The target was 5-carboxymethyl-2-hydroxymuconate isomerase from Gammaproteobacteria. Its binding site consisted mostly of loops and helices, with both nonpolar and charged side chains, and the binder was a 119-residue nanobody (VHH).

Target sequence: MPHCILEYSQNLEQEVPPVDILEAIKGACIASAIFSVEDIKLRSVPYKSFITGGQEDAFIHVTLRMLSGRTCEQKKRLSHLVLESLTKFSLKDVSFSVEVCDMDRDTYAKKVIHSE

Starting nanobody: EVQLLESGGGEVQPGGSLRLSCAASGFTISDSDTSWYRQAPGKQREWVSHISKRGRLWYAESVKGRFTISRDNAKNTLYLQMSSLRAEDTAVYYCARFYNDRYYEEFVWGQGTLVTVKP

Here is the predicted structure of the unmutated complex.
């Protein structure tokens, strides 16, 4: 149920595998203690062309979409945990940002089909 | 009313074993995602293990191979079998229930049971 979307500048692939960044984001989501482990879904999108605004060489932006109902303090703690996890990669000249977004409970639909 | 009650904590020597229990009331444990977390003094609460309502098992890397999560649906009880215990396993252990569907979401904690691994 949190949908975690990692957007990043493609040049970062030479510094860190994107899957390692996804694992860090997952760890932060688990540490926040507001999600069931199996509900945490993550994916990444590289950007070939980008402008960072502050002329940084690279960027990482994480969007965490979740069902509404968490408090502002819970969401604030979540964004802080995710941001901290990203800074541990020893990257230079990178713009980091994290965004927490509520999804409308009344219009969200989900189904998981299992092989067993 | 949804409640979780942990038990089975205590003092144990390094290399020893303990089995933690979490008695659930007000909900059916087999219909819920349930987890164990722990909190050492002065540290943030950390995840230990998870069992999904469909019976899939997950472990934190630090406990993999040493801890086993399970449940007894007839007793409505969640378990954590801990073995090869180490000093860093000293913490208050909490069970947690997470339930969600389209319209309802609940995250409930027990009060905790202390595990102390003495040198």
């Amino acid at each position: 149920m949190p949908h975690c979307i990692l957007e990043y500048s493609q040049n970062l692939e030479q510094e860190v595998p994107p899957v390692d960044i996804l694992e860090a984001i997952k760890g932060a989501c688990i540490a926040s203690a507001i999600f069931s482990v199996e509900d945490i879904k993550l994916r990444s999108v590289p950007y070939k062309s980008f402008i960072t605004g502050g002329q940084e060489d690279a960027f990482i932006h994480v969007t965490l979409r979740m069902l509404s109902g968490r408090t502002c303090e819970q969401k604030k703690r979540l964004s802080h945990l995710v941001l901290e996890s990203l800074t541990k990669f020893s990257l230079k000249d990178v713009s980091f940002s994290v965004e927490v977004c509520d999804m409308d409970r009344d219009t969200y639909a989900k189904k998981v089909i299992h092989s067993e | 009313e949804v409640q979780l009650l942990e038990s089975g904590g205590g003092e144990v020597q390094p290399g020893g074993s303990l089995r933690l229990s979490c008695a659930a009331s007000g909900f059916t444990i087999s219909d819920s995602d349930t987890s164990w977390y722990r909190q050492a003094p002065g540290k943030q609460r950390e995840w230990v293990s998870h069992i999904s309502k469909r019976g899939r098992l997950w472990y934190a890397e630090s406990v993999k191979g040493r801890f086993t999560i399970s449940r007894d649906n007839a007793k409505n009880t969640l378990y954590l079998q801990m073995s090869s215990l180490r000093a860093e396993d000293t913490a208050v252990y909490y069970c947690a229930r997470f339930y969600n569907d389209r319209y309802y979401e609940e995250f409930v904690w027990g009060q905790g049971t202390l595990v102390t691994v003495k040198p």

All structures and effects described here were predicted by models, and none was checked by experiment. Numbering runs sequentially along each chain rather than by an antibody scheme.

At the start, the nanobody's framework residues Y37, W47 and W109 lay against a patch formed by target I30, A33 and V37. Its three binding loops also took part: CDR1 met target S36, CDR2 reached target V37, E38 and H114, and CDR3 extended toward target R70 and R105.

## Mutant 1: E105D

Shortening a CDR3 side chain with E105D left predicted affinity about the same. The glutamate had formed salt bridges with target R70 and R105, and aspartate kept them, while its packing moved from R105 to R70. These flexible arginines could apparently accommodate either length of acid. The starting design was retained.

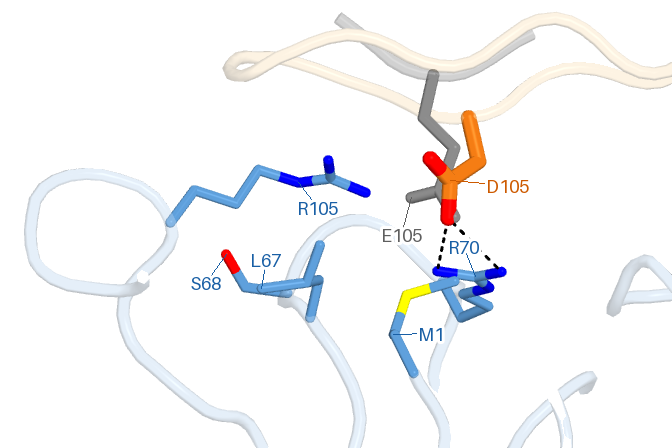
E105D near target R70 and R105, with the old side chain in gray, the new one in orange and target residues in blue. Throughout, dashed lines are the polar contacts of just the one model drawn; the text counts only contacts that most of the models share.

## Mutant 2: F107Y

With F107Y in CDR3, predicted affinity was higher, making this the best design so far. Phenylalanine had made no lasting contact, whereas tyrosine rested against target A33 and formed a backbone-to-backbone hydrogen bond with it. Binder R102 also gained a backbone hydrogen bond to target R105, and binder E106 a hydrogen bond to target Q74. The added hydroxyl made none of these bonds, so the benefit may have come from how the loop settled.

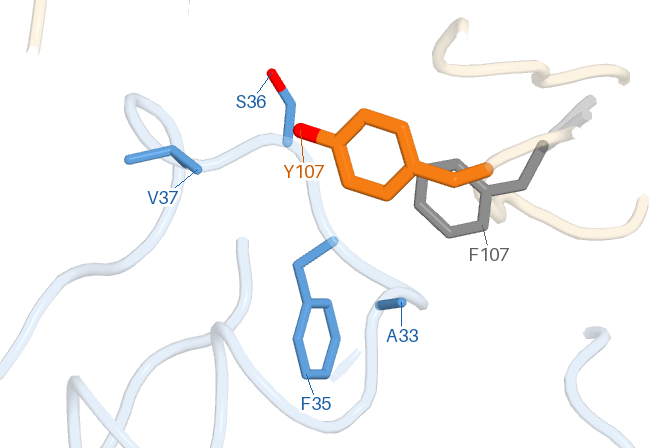
F107Y beside target A33, F35, S36 and V37, with the old binder superimposed on the new pose.

## Mutant 3: R54T

R54T lowered predicted affinity and was dropped. This CDR2 arginine had lain against target H114 and formed a salt bridge with target E116. The mutant could not be placed reliably, but threonine, short and neutral, presumably lacked the reach and charge to do the same.

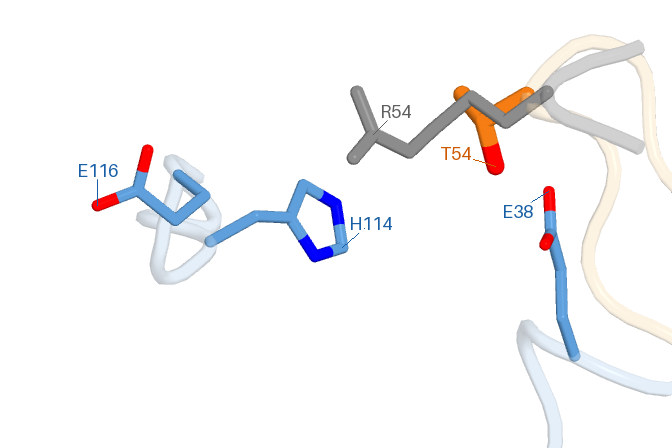
R54T with target E38, H114 and E116.

## Mutant 4: D101Q

Predicted affinity was lower for D101Q in CDR3, so aspartate stayed. It had only grazed target R105, and glutamine found no stable partner. Binder Y103 gained a hydrogen bond to target D106, while binder E106 lost its bond to target Q74, suggesting an indirect effect through the loop's shape.

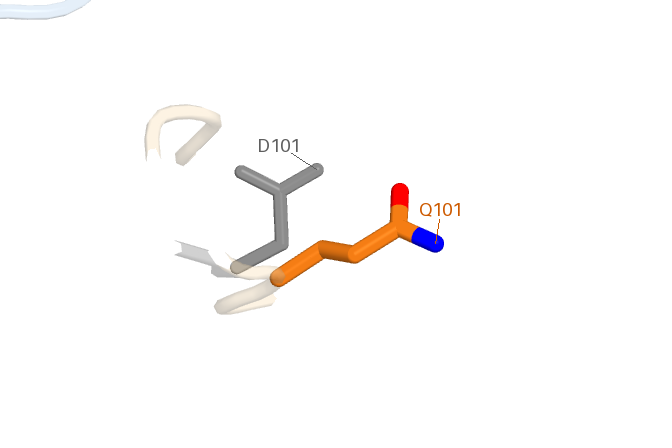
D101Q, with no target residue near enough to be drawn.

## Mutant 5: R56S

The CDR2 mutation R56S gave lower predicted affinity and was not kept. Arginine had made only glancing contact with target H114, and the serine mutant's binding mode was uncertain. So faint a contact does not explain the loss.

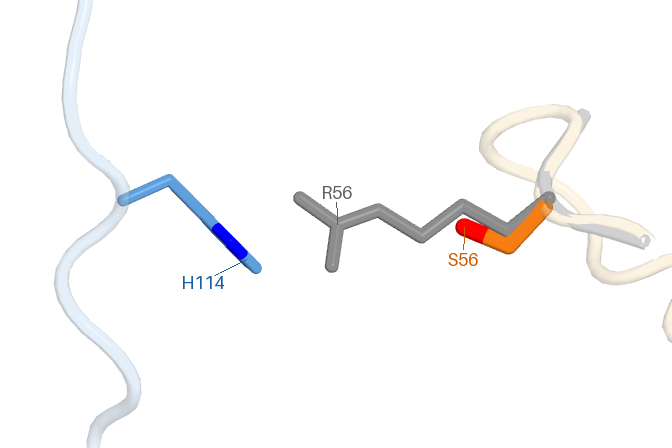
R56S beside target H114.

## Mutant 6: F98W

F98W made little difference to predicted affinity. In CDR3, phenylalanine had covered target F35 and S36, and the larger tryptophan also reached I34. Binder Y107 gained a hydrogen bond to the backbone of target F35, but binder R102 and E106 lost theirs to target R105 and Q74. Gains and losses may have cancelled, and F98 remained.

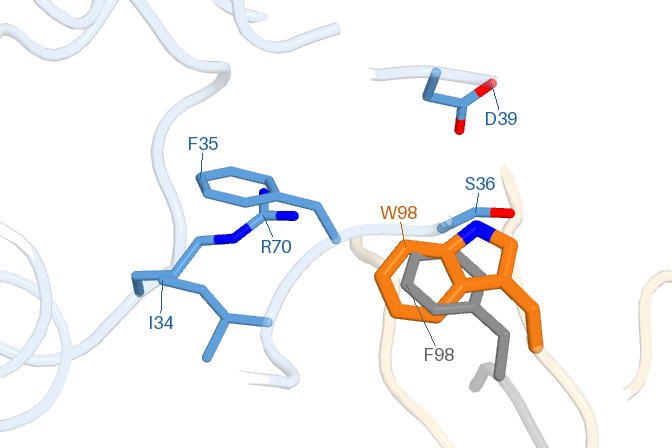
F98W among target I34, F35, S36, D39 and R70.

## Mutant 7: D33M

Predicted affinity was far lower after D33M, which was discarded. The CDR1 aspartate had hydrogen-bonded to target S36, although it sat near the like charge of target E38. Methionine removed that charge but yielded no dependable model of the complex. A longer, nonpolar side chain probably suited this polar spot poorly.

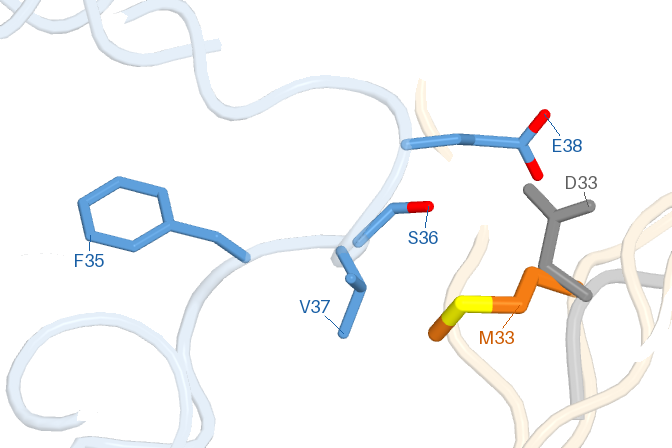
D33M next to target F35, S36, V37 and E38.

## Mutant 8: Y107W

Enlarging the ring with Y107W made predicted affinity much lower. Tyrosine had fitted against target A33, their backbones hydrogen-bonded, while the tryptophan mutant had no clear placement. The bulky indole may have prevented CDR3 from approaching so closely. Tyrosine stayed in the best design so far.

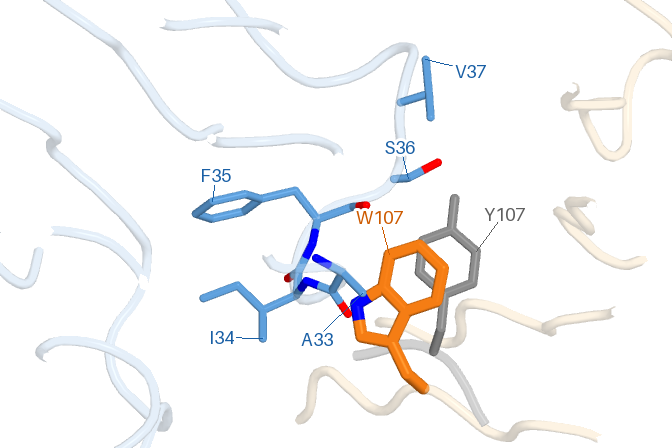
Y107W near target A33, I34 and F35, with the mutant overlaid on the earlier design's pose.

## Mutant 9: H50K

H50K in CDR2 sharply lowered predicted affinity and was set aside. Histidine had both leaned on target V37 and hydrogen-bonded to target E38. Lysine might seem a natural partner for that glutamate, yet no convincing complex emerged. The compact ring probably offered a fit that a flexible, charged chain could not reproduce.

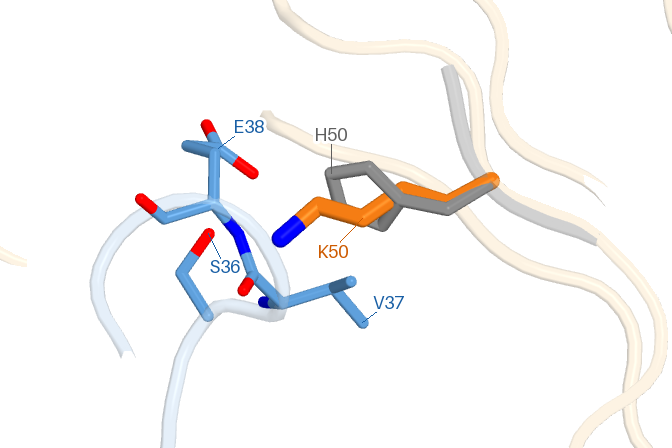
H50K near target S36, V37 and E38, with the mutant overlaid on the earlier design's pose.

## Mutant 10: I29L+D33S+Y107P

The combination I29L+D33S+Y107P had higher predicted affinity and became the best design so far. In CDR1, position 29 made no persistent contact before or after. At position 33, serine hydrogen-bonded to target E38, where aspartate had bonded to target S36 and placed a like charge near E38. In CDR3, proline only brushed target A33, giving up tyrosine's backbone bond.

Binder S52 and Y104 gained packing against target E38 and R70, respectively, and binder N100 a hydrogen bond to target R105. Binder R102 lost its backbone bond to target R105, and binder E105 its salt bridge to target R70. Relief of charge repulsion is a plausible contributor, but no single mutation can be credited.

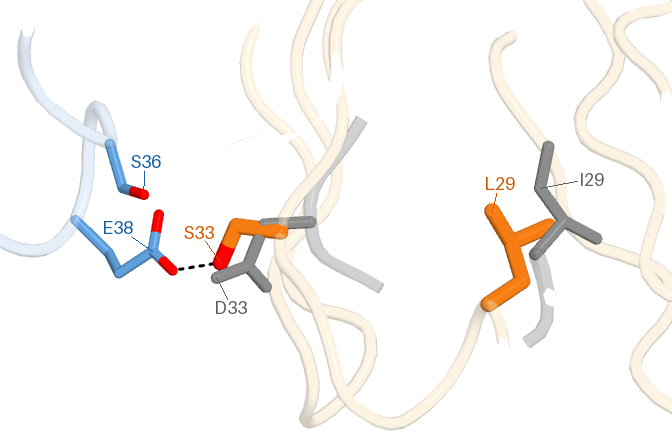
D33S and I29L, with target S36 and E38.

## Mutant 11: N100S

Predicted affinity was essentially unchanged by N100S, and asparagine was retained. Serine lost this CDR3 position's hydrogen bond to target R105. Meanwhile, binder H50 gained a hydrogen bond to target S36, and binder D101 formed a salt bridge with target K110 while nearing the like charge of target D39. The asparagine's bond therefore seemed replaceable.

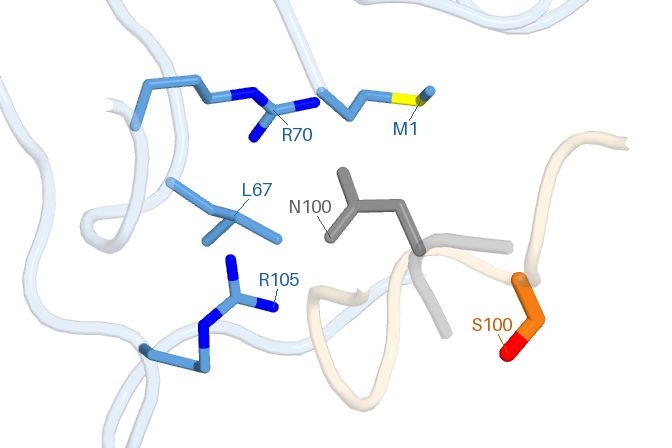
N100S with target M1, L67, R70 and R105.

## Mutant 12: H50Y+S52R+Y104R

For H50Y+S52R+Y104R, predicted affinity was far lower, and none of the mutations was kept. Binder H50 had contacted target S36, V37 and E38, binder S52 had sat against E38, and binder Y104 had covered target G69 and R70. The mutant's position was too uncertain to assign contacts. Crowding in CDR2 or a positive charge near target R70 could each have contributed.

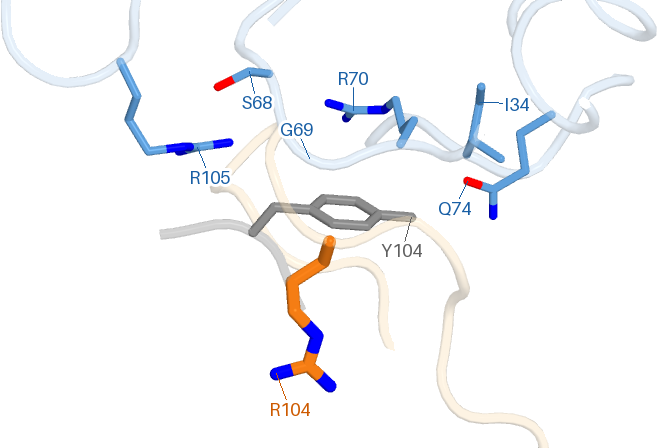
Y104R near target G69, R70 and R105, with the mutant overlaid on the earlier design's pose.

## Mutant 13: Y104E

Y104E left predicted affinity roughly level and was not carried forward. This CDR3 position traded packing against target G69 and R70 for a salt bridge with target R105. Binder N100 and D101 lost their hydrogen bonds to that arginine, while binder N100 and H50 gained bonds to target D39 and S36, respectively. An acid apparently served this basic patch about as well as an aromatic ring.

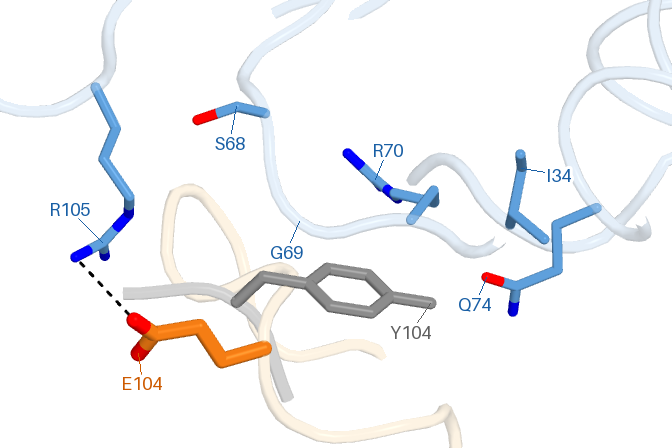
Y104E among target G69, R70, Q74 and R105.

## Mutant 14: N100T

With N100T, predicted affinity again held steady, so asparagine stayed. Threonine nestled against target S36 and D39 instead of hydrogen-bonding to target R105. Binder H50 gained a bond to target S36, and binder D101 lost its backbone bond to target R105. Together with N100S, this suggested that several small polar residues were acceptable here.

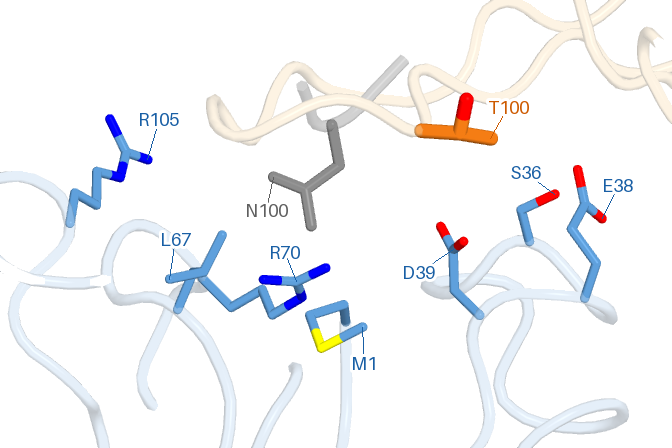
N100T with target M1, S36, D39 and R105.

## Mutant 15: H50S+S52N+Y104R

H50S+S52N+Y104R had much lower predicted affinity and was rejected. Serine at position 50 scarcely reached target V37 and lost histidine's hydrogen bond to target E38, although binder N52 now supplied one. Binder R104 lay against target G69 and the positively charged R105, which lost its bond to binder N100. New packing elsewhere, against target I34 and M1, evidently did not compensate. Like mutant 12, this one both removed H50 and introduced R104, so their effects could not be separated.

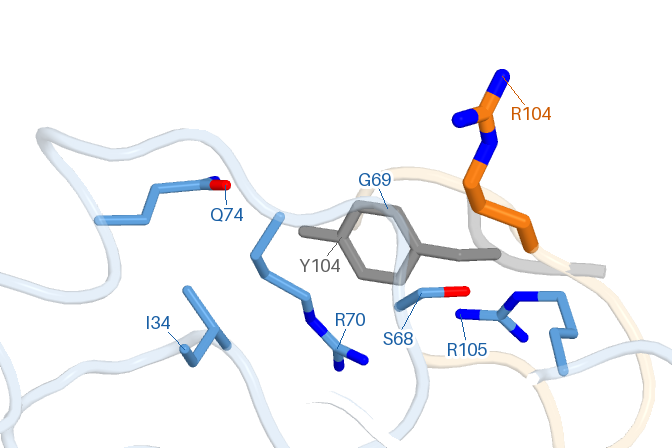
Y104R beside target G69, R70 and R105.

## Mutant 16: P107T

Predicted affinity was higher with P107T, which was carried forward. Where proline had only skimmed target A33, threonine hydrogen-bonded to its backbone. Binder E105 gained salt bridges with target R70 and R105, although binder Y104 left target G69 and R70, and binder E106 lost its bond to target Q74. Unlike proline, threonine can donate hydrogen bonds and leaves the backbone freer, which may have helped CDR3 seat its glutamate.

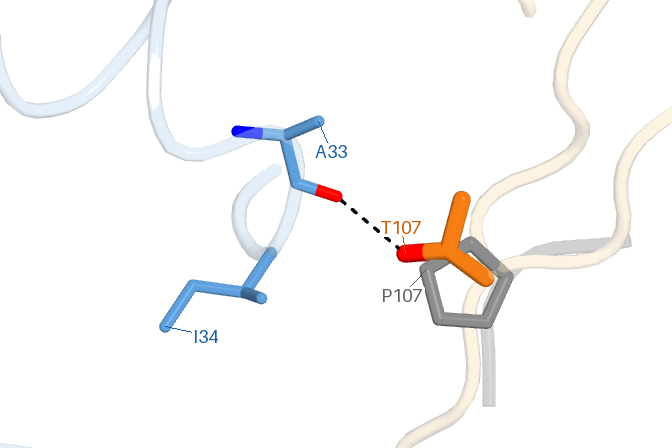
P107T beside target A33 and I34.

## Mutant 17: S33Y+R54Q+W58L

Combining S33Y+R54Q+W58L made predicted affinity far lower, and the best design so far stood. Tyrosine touched target E38 without serine's hydrogen bond, glutamine lost arginine's contacts with target H114 and E116, and leucine reached target E38 but no longer V37. The nanobody shifted, bringing binder R56 onto target H114 and breaking the salt bridge from binder E105 to target R70. The loss agreed with R54T and D33M, but could not be assigned to one mutation.

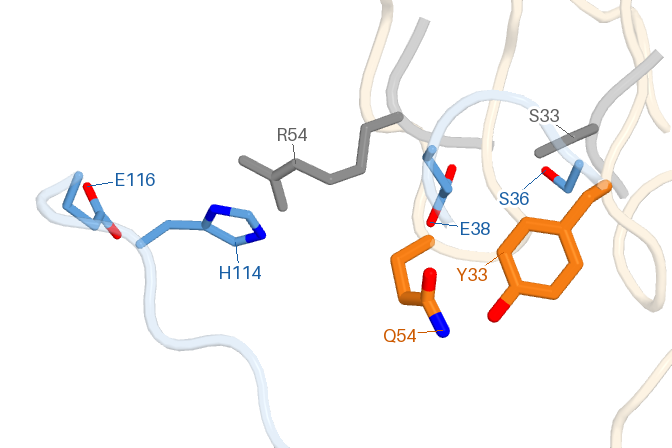
S33Y and R54Q with target S36, E38, H114 and E116.

## What the predictions favored

The best design overall was mutant 16, which differed from the start by I29L+D33S+F107T. Its predicted affinity was far higher than the starting design's, and its interface was modelled with moderate confidence.

Final nanobody: EVQLLESGGGEVQPGGSLRLSCAASGFTLSDSSTSWYRQAPGKQREWVSHISKRGRLWYAESVKGRFTISRDNAKNTLYLQMSSLRAEDTAVYYCARFYNDRYYEETVWGQGTLVTVKP

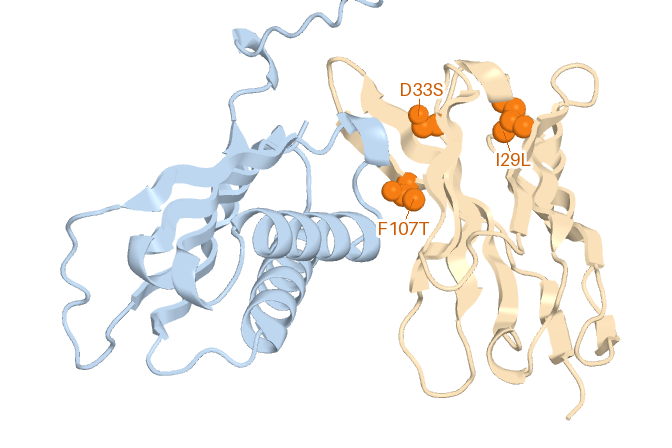
The whole final complex, with the target in pale blue, the binder in pale orange and side chains that differ from the start as orange spheres.

The predictions favored an aromatic binder surface, made of Y37, W47, W58, F98 and W109, over the target stretch from I30 to E38, although the framework members were never varied. Around target E38, they favored histidine at binder position 50 and small polar residues at 33 and 52, with the evidence for serine coming only from combined mutations. Arginine was preferred at binder position 54, facing target H114 and E116, and for less clear reasons at 56.

In CDR3, either acid at position 105 paired with target R70 and R105, aspartate was preferred to glutamine at 101, and threonine at 107 suited the backbone of target A33. Binder positions 98, 100 and 104 allowed some variation. The predictions argued against long or bulky residues at binder position 33, tryptophan at 107, replacing H50, shortening the CDR2 arginines and, less certainly, placing arginine at 104 beside the target's own arginines.